Biochemist: The target is a tetratricopeptide repeat protein from Shewanella, possibly just one domain: MNMIKSFVNTAHLYRLGHEAEASVALRQCIDEMEKNYPEVIKRPTFGQIISPMLQAQERQDWLALADYLEYELPQLF

The starting binder is a nanobody: QLQLVESGGGLVQAGGSMRLSCAASRNIVITLMGWHRQAPGKQRELVAKIGGGGTNYADSVKGRFTISRDNTKNTVYLQMNSLKVEDTAVYYCAAISLGSGEQYWGQGTQVTVSS

Where does it sit?

Structural biologist: On a helical surface combining hydrophobic and polar side chains. All structures and outcomes here are computational predictions, presumably reasonable but not measured. Numbering is sequential along each chain.

Biochemist: The first step is p.Ser97Asp in CDR3, where serine makes a backbone hydrogen bond to target Gln57. How would that fare?

Structural biologist: Likely worse than the start. No reliable pose emerges, so the cause is unclear; a charge may be unwelcome here.

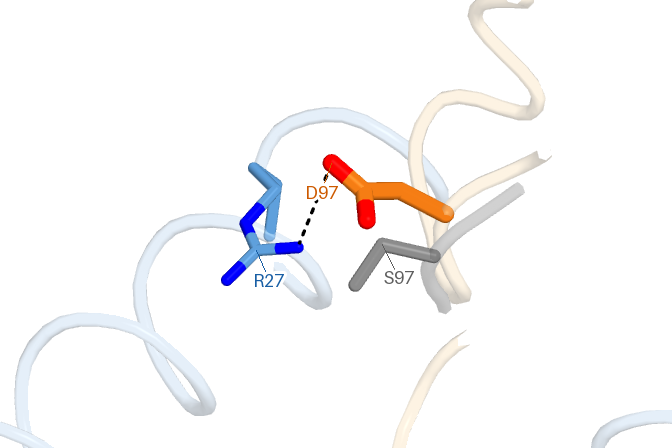
The p.Ser97Asp swap and target Arg27, with the old side chain gray, the new one orange and target residues blue. These views use one predicted model apiece and draw its polar contacts as dashes; the text counts only contacts that most of the models share.

Biochemist: In CDR2, Gly52 makes a backbone hydrogen bond to target Gln55. Does p.Gly52Val favour or disfavour complex formation?

Structural biologist: It is predicted to disfavour it. Valine touches target Gly47 and the bond disappears, perhaps because a side chain forces a shift.

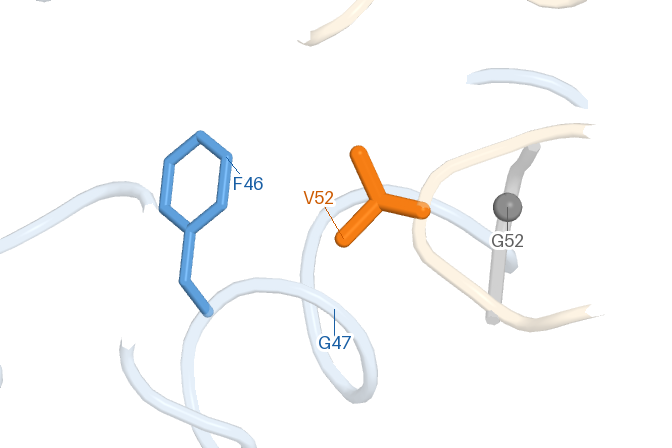
The p.Gly52Val swap with target Phe46 and Gly47, the old binder overlaid on the new pose.

Biochemist: CDR3's Ser100 grazes target Arg27 and Gln57. Could you tell me whether p.Ser100Tyr improves affinity?

Structural biologist: Predicted affinity holds steady. Tyrosine rests against Arg27, apparently adding little.

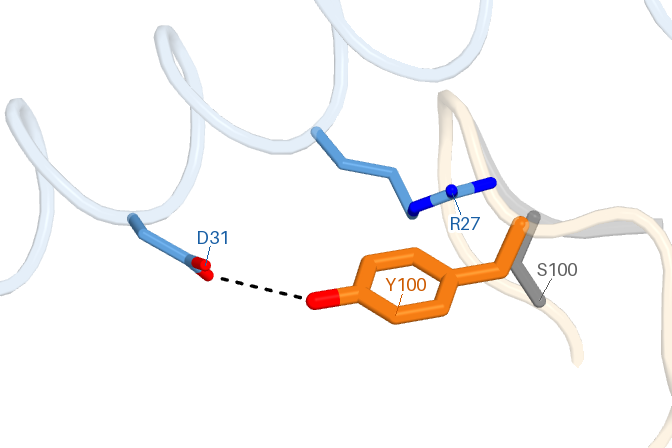
The p.Ser100Tyr swap with target Arg27 and Asp31.

Biochemist: CDR3's Leu98 nestles among target Leu26, Ile30, Ile50, Met53 and Leu54. Does binding go down after p.Leu98Glu?

Structural biologist: Yes, predicted binding falls sharply, with no dependable pose. Burying a carboxylate in that hydrophobic pocket is probably costly.

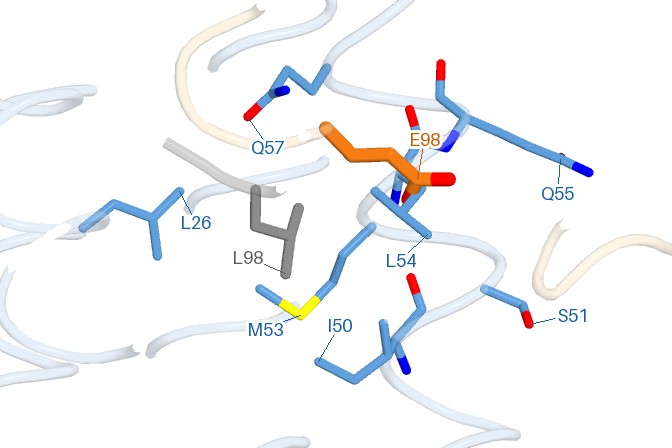
The p.Leu98Glu variant laid onto the earlier pose, with target Leu26, Ile50, Met53 and Leu54.

Biochemist: CDR2's Gly53 brushes target Ser51 and Gln55. Say we introduce p.Gly53Gln: gain, loss or no real change?

Structural biologist: No real change is expected. Glutamine lies against Gln55, suggesting spare room but little reward for filling it.

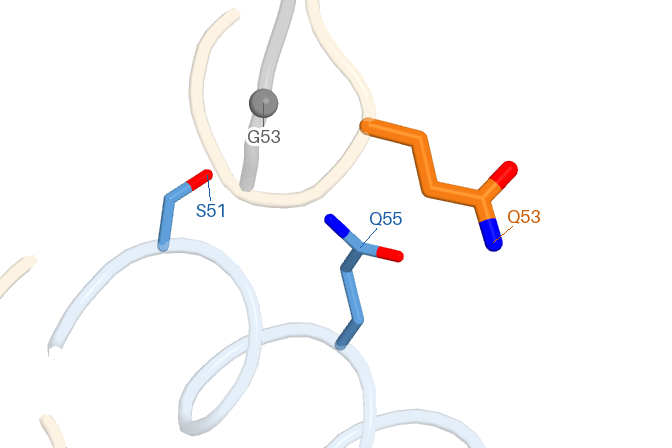
The p.Gly53Gln swap with target Ser51 and Gln55.

Biochemist: CDR3's Gly99 has a backbone hydrogen bond to target Gln57. Is binding worse or better with p.Gly99Arg?

Structural biologist: Far worse, in the prediction, and the pose is uncertain. Arginine may crowd the loop or repel target Arg27.

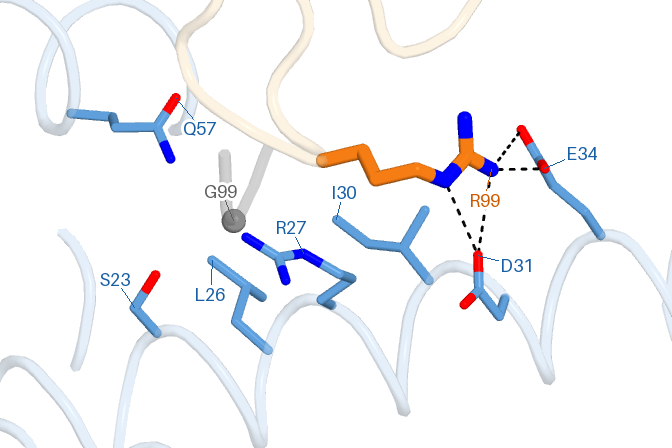
The p.Gly99Arg swap with target Leu26, Arg27, Ile30 and Gln57.

Biochemist: Back to binder Gly52 and its bond to target Gln55. How would p.Gly52Asp compare with the current lead, still the start?

Structural biologist: Likely worse, with no convincing placement. Since valine also hurts, this spot may need glycine's small size or flexibility.

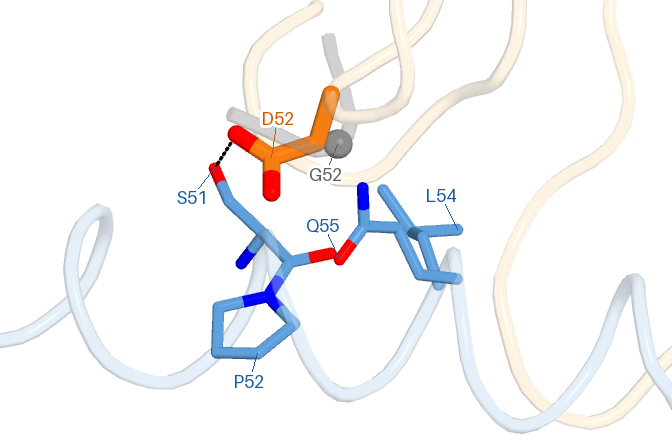
The p.Gly52Asp swap with target Ser51, Pro52, Leu54 and Gln55.

Biochemist: Binder Leu98 occupies that hydrophobic pocket. Is the complex favoured or disfavoured by p.Leu98Phe?

Structural biologist: Strongly disfavoured, as modelled. No trustworthy pose appears, but the ring may be too bulky.

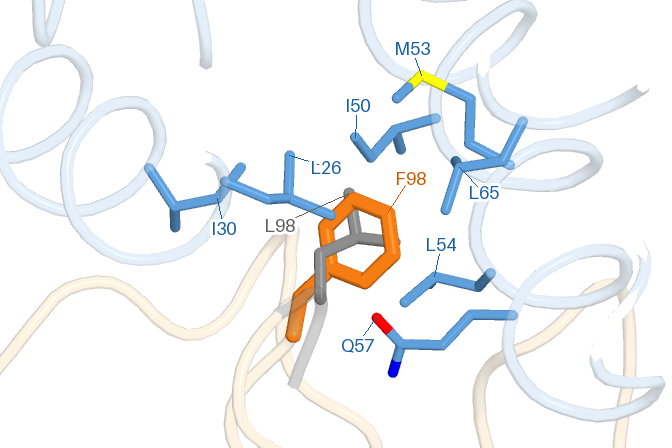
The p.Leu98Phe swap with target Leu26, Ile30, Ile50, Met53 and Leu54.

Biochemist: Binder Ser100 only skims target Arg27 and Gln57. Does p.Ser100His improve affinity?

Structural biologist: No, computed affinity is steady. Like tyrosine, histidine leans on Arg27, a contact probably too peripheral to matter.

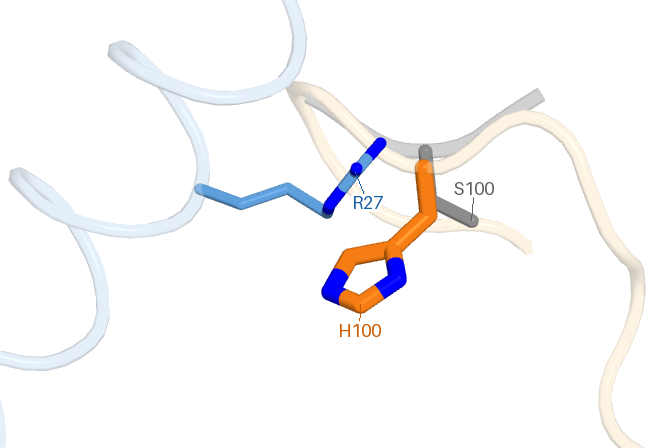
The p.Ser100His swap with target Arg27.

Biochemist: CDR1's Val29 touches target Phe46. Does binding drop with p.Val29Ile?

Structural biologist: It is predicted to stay level. Isoleucine keeps Phe46 and also reaches target Gly47, but valine seems sufficient. The start remains the current lead.

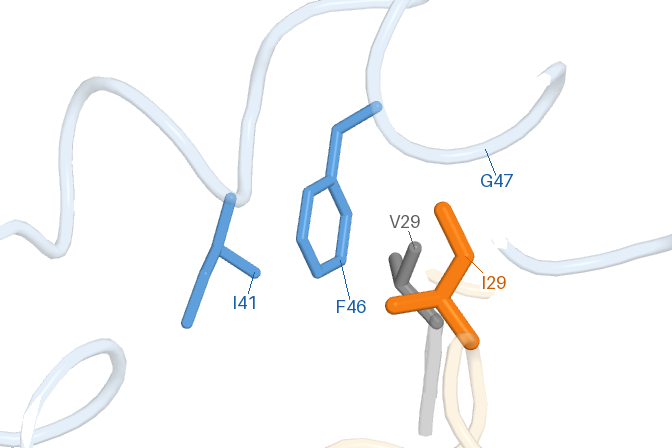
The p.Val29Ile swap with target Ile41, Phe46 and Gly47.

Biochemist: CDR1's Leu32 hardly reaches target Leu54 and Glu58. Suppose we make p.Leu32Ile: gain, loss or neither?

Structural biologist: A predicted gain, making this the current lead. Isoleucine settles against Leu54, while binder Asn27 gains hydrogen bonds to target Glu34. Branching nearer the backbone may seat the loop better.

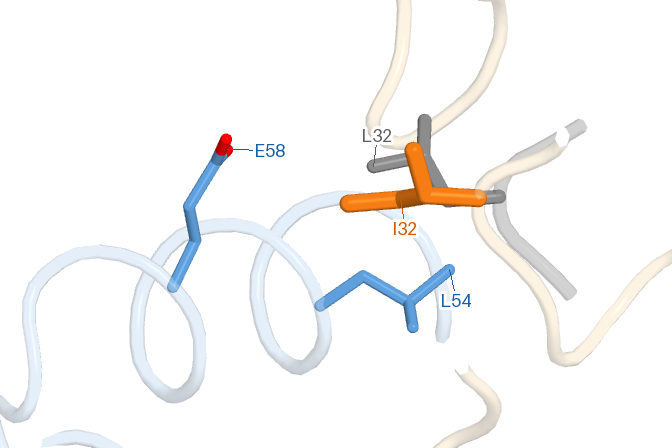
The p.Leu32Ile swap with target Leu54 and Glu58.

Biochemist: In that loop, binder Ile30 now touches the target's Ile30 and Phe46. Is binding worse or better with p.Ile30Phe?

Structural biologist: Better, by prediction, and the swap is kept. Phenylalanine retains those contacts and adds target Met33, Glu34, Ile41 and Ile50, while binder Asn27 regains contact with Ile41. The ring probably fills a broad, mostly hydrophobic hollow more completely.

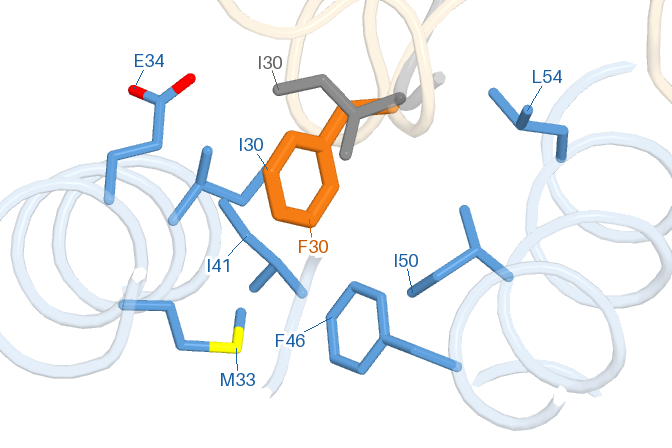
The p.Ile30Phe swap with target Ile30, Met33, Glu34, Ile41, Phe46 and Ile50.

Biochemist: Binder Leu98 now touches target Gln57 as well as its pocket. How would p.Leu98Val fare?

Structural biologist: Likely far worse than the current lead. The pose is unreliable; valine may be too short to fill the pocket.

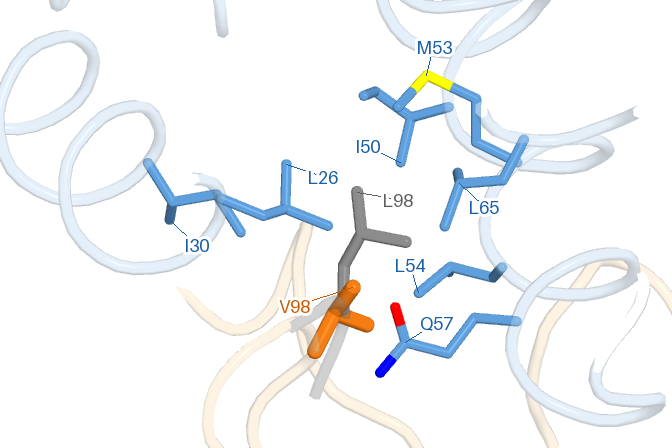
The p.Leu98Val swap with target Leu26, Ile30, Ile50, Met53 and Leu54.

Biochemist: CDR1's Asn27 hydrogen-bonds to target Glu34 and lies against it and Ile41. Does p.Asn27Asp favour or disfavour the complex?

Structural biologist: Neither, as computed, so asparagine stays. Aspartate keeps the packing and backbone bond but loses the other hydrogen bond. It forms a salt bridge with target Lys42, possibly offset by repulsion from Glu34.

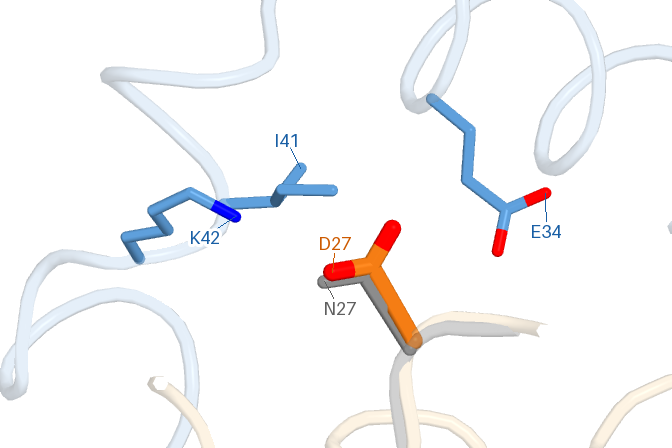
The p.Asn27Asp swap with target Glu34, Ile41 and Lys42.

Biochemist: Binder Leu98 still contacts its pocket and target Gln57. Would p.Leu98Phe improve affinity in the current lead?

Structural biologist: No, predicted affinity drops steeply. The ring reaches target Leu65 but loses Ile50. Binder Asn27 loses its backbone bond to target Glu34 and its contact with Ile41, and binder Ile32 leaves target Leu54. The extra bulk may lever CDR1 away.

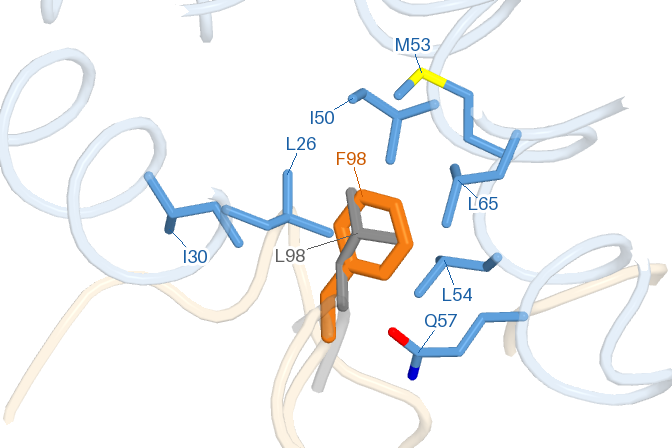
The p.Leu98Phe swap with target Leu26, Ile50, Leu54, Gln57 and Leu65.

Biochemist: CDR1's Thr31 just brushes target Leu54. Does binding go down after p.Thr31Ser?

Structural biologist: No, it is predicted to go up, and the swap is kept. Serine also only brushes Leu54, so the contacts don't explain why.

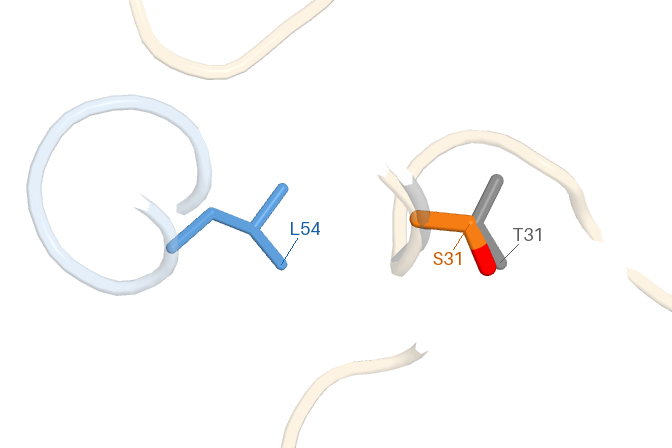
The p.Thr31Ser swap with target Leu54.

Biochemist: Which design ranks best overall?

Structural biologist: The one carrying p.Ile30Phe+p.Thr31Ser+p.Leu32Ile, predicted to bind far better than the start, with a confidently modelled interface: QLQLVESGGGLVQAGGSMRLSCAASRNIVFSIMGWHRQAPGKQRELVAKIGGGGTNYADSVKGRFTISRDNTKNTVYLQMNSLKVEDTAVYYCAAISLGSGEQYWGQGTQVTVSS

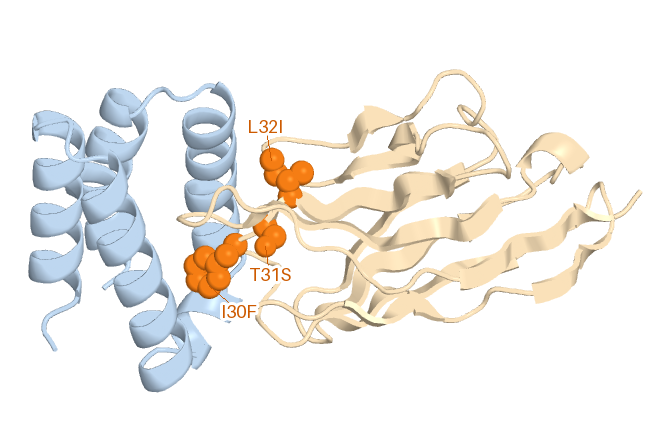
The whole final complex, target pale blue and binder pale orange, with side chains that differ from the start as orange spheres.

Biochemist: So what does this target want from a binder?

Structural biologist: The predictions favour hydrophobic side chains matched in shape to their sites: leucine at binder position 98, phenylalanine at 30 and isoleucine at 32, with serine preferred to threonine at 31.

Polar contacts surround these. Binder Asn27 hydrogen-bonds to target Glu34, and backbone bonds link binder Gly52 to target Gln55, binder Ser97 to target Gln57, and binder Gly99 to target Arg27 and Gln57. Salt bridges join binder Arg26 to target Asp31 and Glu34, and binder Lys49 to target Glu58, though no step tests them.

In the binder, the predictions argue against glutamate, valine or phenylalanine at 98, valine or aspartate at 52, aspartate at 97 and arginine at 99. The swaps at 27, 29, 53 and 100 are tolerated without benefit, so an added contact alone need not improve predicted binding.